An isoleucine on a helix of the Carnobacterium DUF2969 domain-containing protein marks this binding site, lying in a nonpolar patch beside an exposed strand edge. An 83-residue minibinder lays its first helix over the patch and pairs its first strand with that edge.

Target: MSKGNKKIQVEVKETPNNREGFVELELYVNDEKIGQLQQEEGQTVTVKTNSGTESKVRTVDEGINKLIMDYNLYQM

Starting binder: QLAHINYLASALALLEETKPGEIVEIELRLRSDDPSIPARGFRMVIRNGRVLAVRFFNAPNPDARARRLFREFEREYRRRYGQ

The predicted pose of the binder on its target:
């Protein structure tokens, strides 16, 4: 049985800018970058969508969730 | 560390556009900037609210983080869609 009617790949990738005290992650869906997030230690998480919208969330998980939800609502 | 990232509820939302009877392969993957570190995560095949198969990237010895991620994803998927 051939399947693959729908394939969804979600990848969270560290960027080369990651270092002690600074986290930067990119999020991809089916090989399309849908945004990124950054967090300095002890600070909130800055989330950037592809549209350039920035927002703040409390955790990295919330940031990833926000990026996925925004992508799901406004697939371009 | 990527081991603490949990995005299960939002990843589940990506499945809402599926059609009855459609086979869906979903893959949740965490990748380090260091190419010597293999990607971690799993791939899962789903139909009609049922999980048909799962494969961890580092099988047969998946690490505890990948197993936890799968269990949490499967639990939420069944709660939202399953019987």
């Amino acid at each position: 049985m051939s399947k693959g009617n729908k394939k969804i790949q979600v990848e969270v990738k560290e960027t080369p800018n990651n270092r002690e005290g600074f986290v930067e992650l990119e999020l991809y869906v089916n090989d399309e970058k849908i945004g990124q997030l950054q967090q300095e230690e002890g600070q909130t998480v800055t989330v950037k969508t592809n549209s350039g919208t920035e927002s703040k969330v409390r955790t990295v998980d919330e940031g990833i969730n926000k990026l996925i939800m925004d992508y799901n609502l406004y697939q371009m | 560390q990527l081991a603490h990232i949990n995005y299960l509820a939002s990843a589940l939302a990506l499945l809402e556009e599926t059609k009855p009877g459609e086979i869906v392969e979903i893959e949740l993957r965490l990748r380090s900037d260091d190419p010597s570190i293999p990607a971690r995560g799993f791939r899962m095949v789903i139909r009609n609210g049922r999980v048909l198969a799962v494969r961890f990237f580092n099988a047969p010895n998946p690490d505890a983080r990948a197993r936890r991620l799968f269990r949490e994803f499967e639990r939420e998927y069944r709660r939202r869609y399953g019987q």

All structures here are models, and every effect on binding is computed from them rather than measured. Each candidate is made from and compared with the working design, initially the starting binder, which is replaced only where stated.

## Candidate 1: Helix and loops

What do I5->R/L15->V/D33->L do? The candidate is predicted to bind far more weakly. Originally, binder I5 touches target I64, L15 touches target I8, and D33 lies against target E14, T15 and P16. The variant cannot be placed reliably. A charge beside nonpolar I64 may be costly, but no change is tested alone.

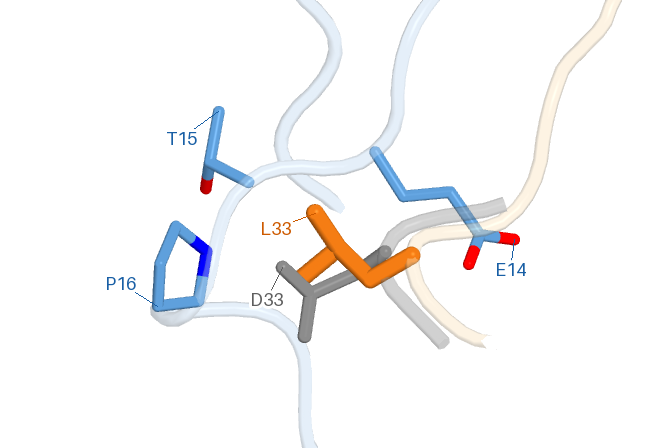
D33->L near target E14, T15 and P16, with the old side chain gray, the new one orange and target residues blue. These views use one predicted model apiece and draw its polar contacts as dashes; a bond that most other predictions lack is treated as absent in the text.

## Candidate 2: The pairing strand

How does the strand respond to E25->Y/L28->R? Predicted binding is far weaker, and no dependable complex emerges. Binder E25 makes backbone hydrogen bonds with target K6 and I8, which tyrosine could in principle keep. L28 rests on target V10, so arginine in that nonpolar setting is the likelier problem.

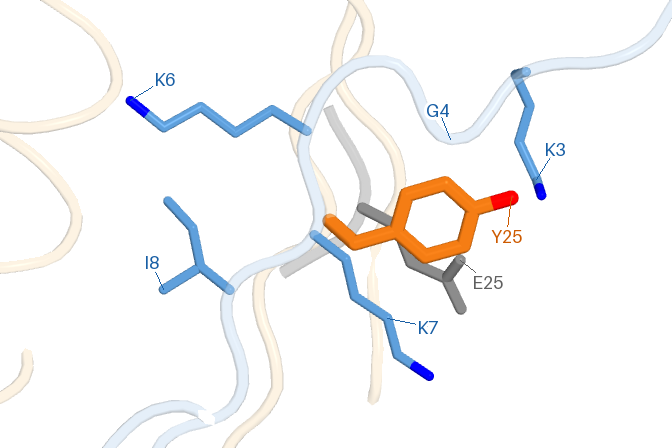
E25->Y, overlaid on the earlier pose, near target K6, K7 and I8.

## Candidate 3: Reversing charges

What follows from L2->I/E22->R/R31->E? This binder is expected to bind far more weakly. Beforehand, L2 touches target E14, E22 grazes target N5 and K6, and R31 forms a salt bridge with target E11. The new contacts are too uncertain to read, though glutamate at 31 could repel E11.

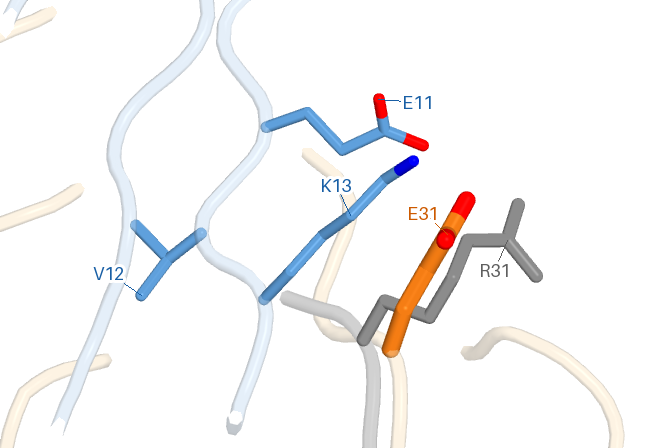
R31->E beside target E11, V12 and K13.

## Candidate 4: Larger side chains

Do L14->W/V24->M alter the fit? Predicted binding is about the same. On the binder helix, L14 contacts target I8 and I68, whereas tryptophan only brushes target N72. Methionine at strand position 24 keeps the contact with target K6. Elsewhere, binder E25 gains target K7, while R29 loses its salt bridge to target E11.

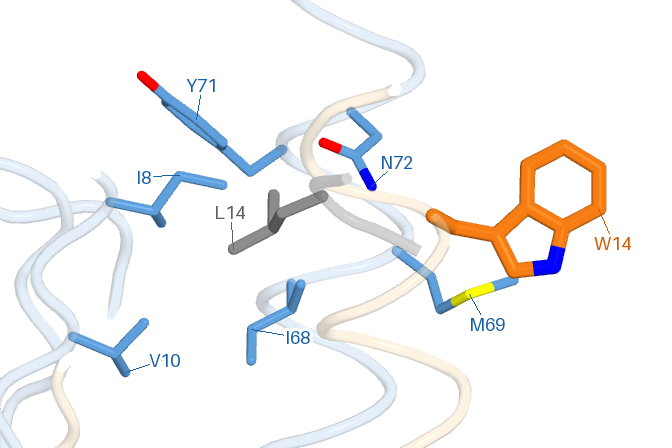
L14->W among target I8, V10, I68 and N72.

## Candidate 5: Strand and following loop

What about L28->I/D33->A? The candidate is predicted to bind more tightly and becomes the working design. Isoleucine keeps the contact with target V10. Alanine gives up target T15 and P16 but stays against target E14, adding a backbone hydrogen bond to it. Removing a negative charge beside that glutamate plausibly helps, although the changes are not separated.

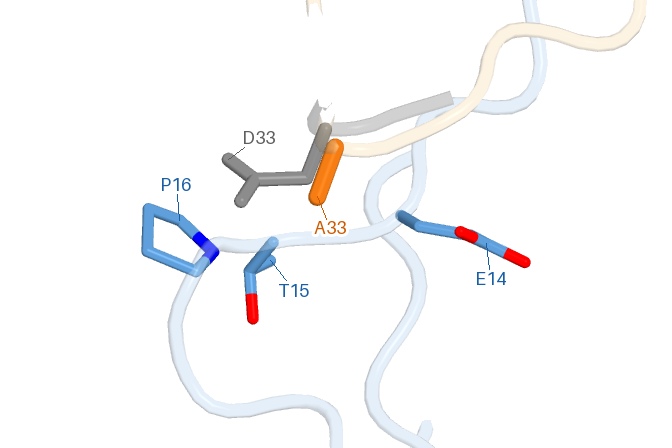
D33->A beside target E14, T15 and P16.

## Candidate 6: Two amides

How do A3->N/R31->Q fare? They leave modelled binding essentially unchanged. Binder loop position 3, previously without a steady partner, now hydrogen-bonds to target D61. Glutamine at 31 retains backbone pairing with target V12 and E14 but loses the salt bridge to target E11. Gain and loss may cancel.

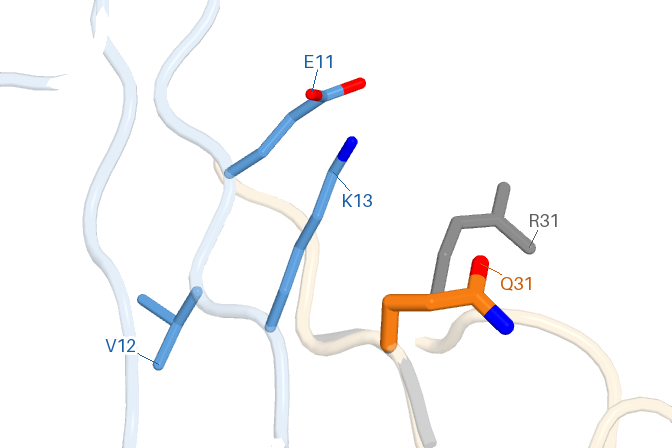
R31->Q beside target E11, V12 and K13.

## Candidate 7: One carbon shorter

Does trimming with Q1->N/I28->V matter? The prediction is for similar binding. Neither residue at the binder's first position holds a lasting contact, and valine meets target V10 as isoleucine does. Position 28 appears to accept several aliphatic shapes.

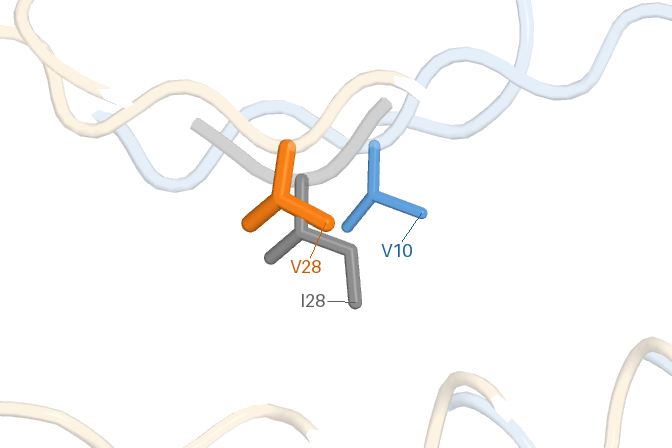
I28->V next to target V10.

## Candidate 8: Helix and connecting loop

What comes of L14->M/E22->D? Computed binding stays level. Binder L14, here touching target I8 and N72, gives way to a methionine that scarcely reaches N72. Binder positions 22 and 24 both lose their packing against target K6. The contacts do not explain why these losses cost so little.

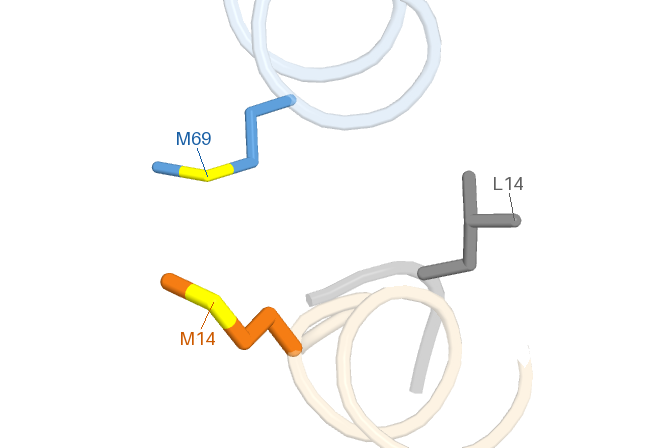
L14->M near target M69, with the old binder overlaid on the new pose.

## Candidate 9: Positions 7, 31 and 33

Where do Y7->I/R31->Q/A33->K lead? The candidate is predicted to bind about as tightly as before. Binder helix position 7 keeps target I64 but loses I68, and glutamine again forfeits the salt bridge to target E11. Lysine at 33 adds a hydrogen bond to the backbone of target N18, perhaps compensating.

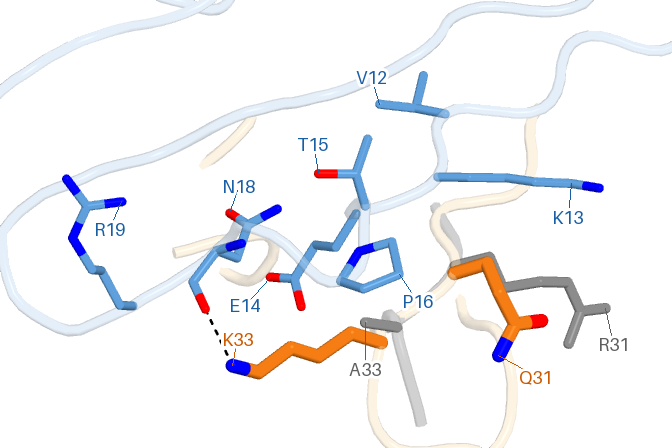
R31->Q/A33->K near target K13, E14 and N18.

## Candidate 10: Mid-strand

What is the effect of I26->M/E27->N/R29->K? Weaker binding is predicted. Methionine still touches target I8, and asparagine gains target Q9. Lysine preserves backbone pairing and hydrogen-bonds to Q9, but lacks arginine's salt bridge to target E11. Binder A33 also loses its hydrogen bond to target E14, and these losses may outweigh the gains.

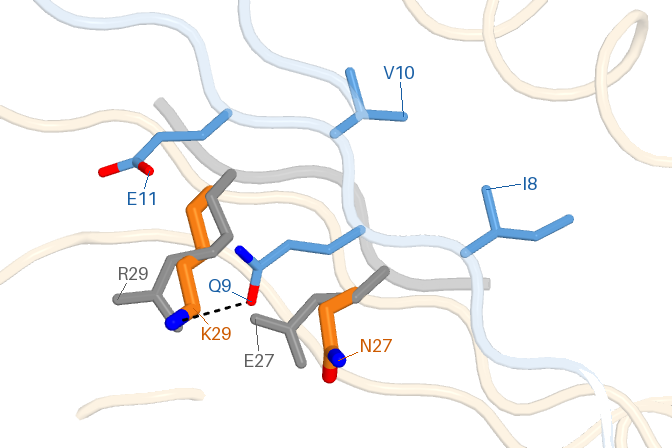
R29->K/E27->N along target I8, Q9, V10 and E11.

## Candidate 11: Two glutamates

And E17->G/E27->T? This pair is predicted to bind far more tightly and is carried forward. Glycine removes a marginal contact between the binder helix and target K6. Threonine keeps backbone bonds to target I8 and V10 and settles against Q9; its branched side chain favors strands, which may steady the pairing. Elsewhere, binder H4 gains target V23 and V60, and I5 gains target L25.

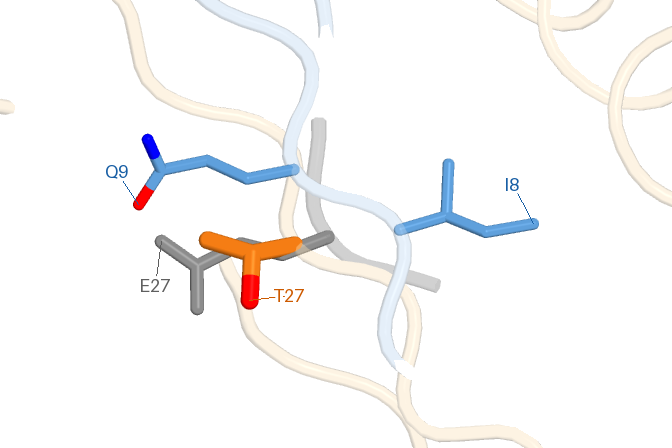
E27->T beside target I8 and Q9.

## Candidate 12: Similar chemistry

How do L14->I/I23->V/R31->K compare? The result is expected to bind more weakly. Isoleucine at 14 trades target V29 and Y71 for V10, while position 23 keeps its backbone bond to target K6. Lysine, though positive, does not reproduce the salt bridge to target E11. That may contribute, as may the loss of the recent contacts made by binder H4 and I5.

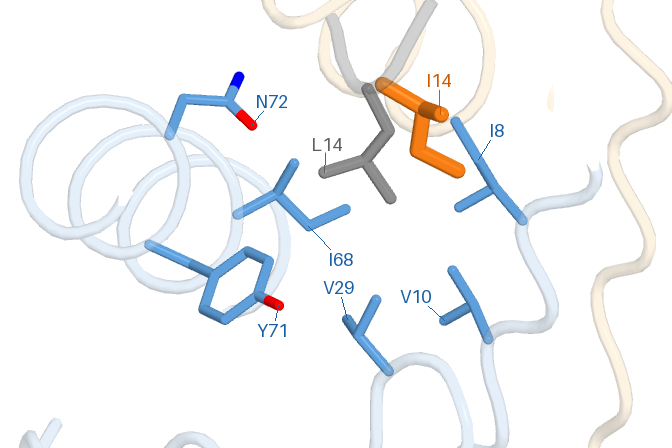
L14->I among target I8, V10, V29, I68 and Y71.

## Candidate 13: Around the helix start

What happens with N6->L/L8->H/I28->V? Modelled binding becomes far weaker. Binder position 6 exchanges a backbone hydrogen bond to target D61 for contact with target I64, while histidine at 8 loses leucine's hold on I64. Since candidate 7 tolerates I28->V, the other two changes are the likelier causes.

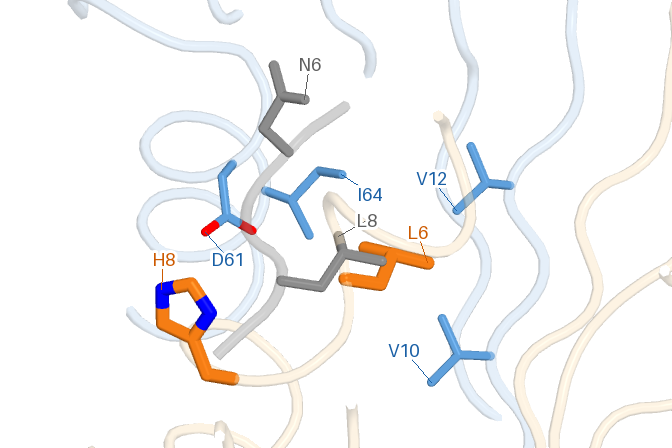
L8->H/N6->L near target D61 and I64, with the old binder overlaid on the new pose.

## Candidate 14: The amino terminus

Do Q1->F/H4->Q make a difference? The binder is predicted to bind more weakly. Its Q1 now hydrogen-bonds to target E14 and R19 and touches N18 and V23, whereas phenylalanine only rests on E14. Position 4 keeps target V23 and V60, so the visible losses lie at position 1, though they need not be the cause.

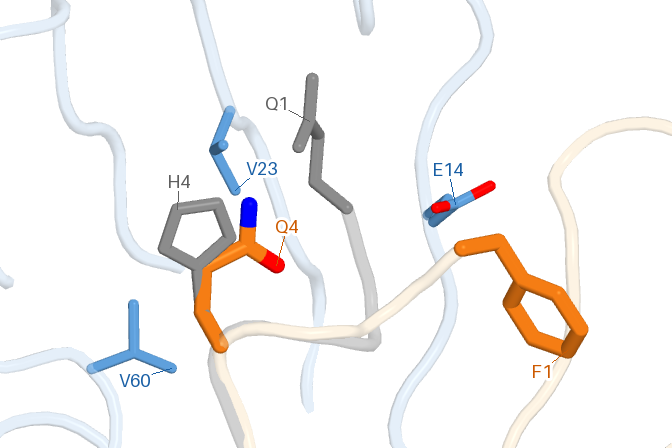
Q1->F/H4->Q near target E14, V23 and V60, with the old binder overlaid on the new pose.

## Candidate 15: Two strands

What do T27->D/R47->W bring? Predicted binding weakens. Aspartate keeps the backbone bonds but loses target Q9, and position 47 on the binder's second strand has no steady contact either way. Binder L2 and H4 also lose contacts. Together with candidate 11, this suggests that threonine suits position 27 better than an acid.

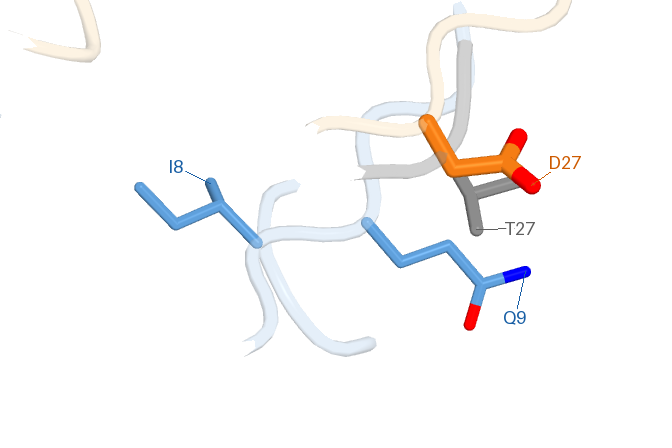
T27->D beside target I8 and Q9.

## Candidate 16: Positions 1, 10 and 42

How do Q1->S/S10->I/F42->V turn out? The candidate is predicted to bind more tightly and becomes the working design. Helix position 10 trades a hydrogen bond to target N65 for packing against target I64 and I68, and binder A13, L14 and E16 gain contacts too. Serine at 1 loses most of glutamine's interactions, and position 42 stays out of contact. Better nonpolar burial is the likeliest explanation, though it is not isolated.

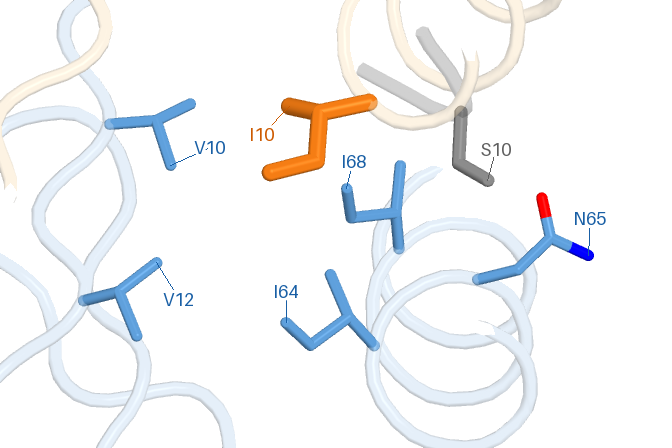
S10->I near target I64, N65 and I68.

## Candidate 17: Both ends of the strand

What results from I23->W/A33->M? Expected binding hardly moves. Tryptophan keeps the backbone bonds to target G4 and K6. Methionine retains target E14 and reaches N18, while binder E22 loses target K6. Both positions seem to work largely through their backbones.

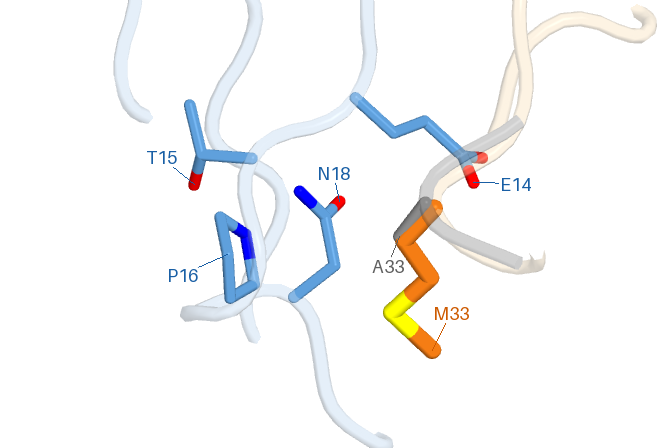
A33->M near target E14, T15, P16 and N18.

## What the predictions favor

Candidate 16 is the best overall and is predicted to bind far more tightly than the start. It carries Q1->S/S10->I/E17->G/E27->T/L28->I/D33->A/F42->V.

Final binder: SLAHINYLAIALALLEGTKPGEIVEITIRLRSADPSIPARGVRMVIRNGRVLAVRFFNAPNPDARARRLFREFEREYRRRYGQ

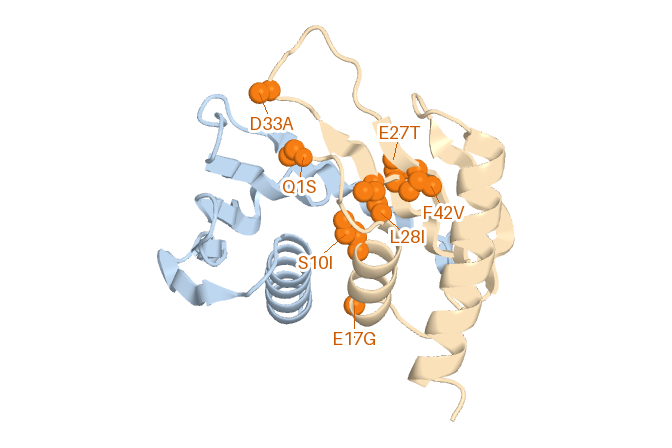
The final complex, with the target pale blue, the binder pale orange and side chains that differ from the start as orange spheres.

The predictions favor a binder strand whose positions 23, 25, 27, 29 and 31 pair with the target backbone from G4 to E14. They prefer threonine at 27, an aliphatic residue at 28 and arginines at 29 and 31 near target E11, although glutamine at 31 is tolerated alongside other changes. Alanine, lysine and methionine all appear acceptable at 33.

Over target I8, V10, I64 and I68, they favor nonpolar side chains at binder positions 5, 8 and 10, with more latitude at 14, and N6 bonding to target D61. Choices to avoid, all inferred from combined changes, are arginine at 5 or 28, leucine at 6 together with histidine at 8, and acids at 27, 31 or 33.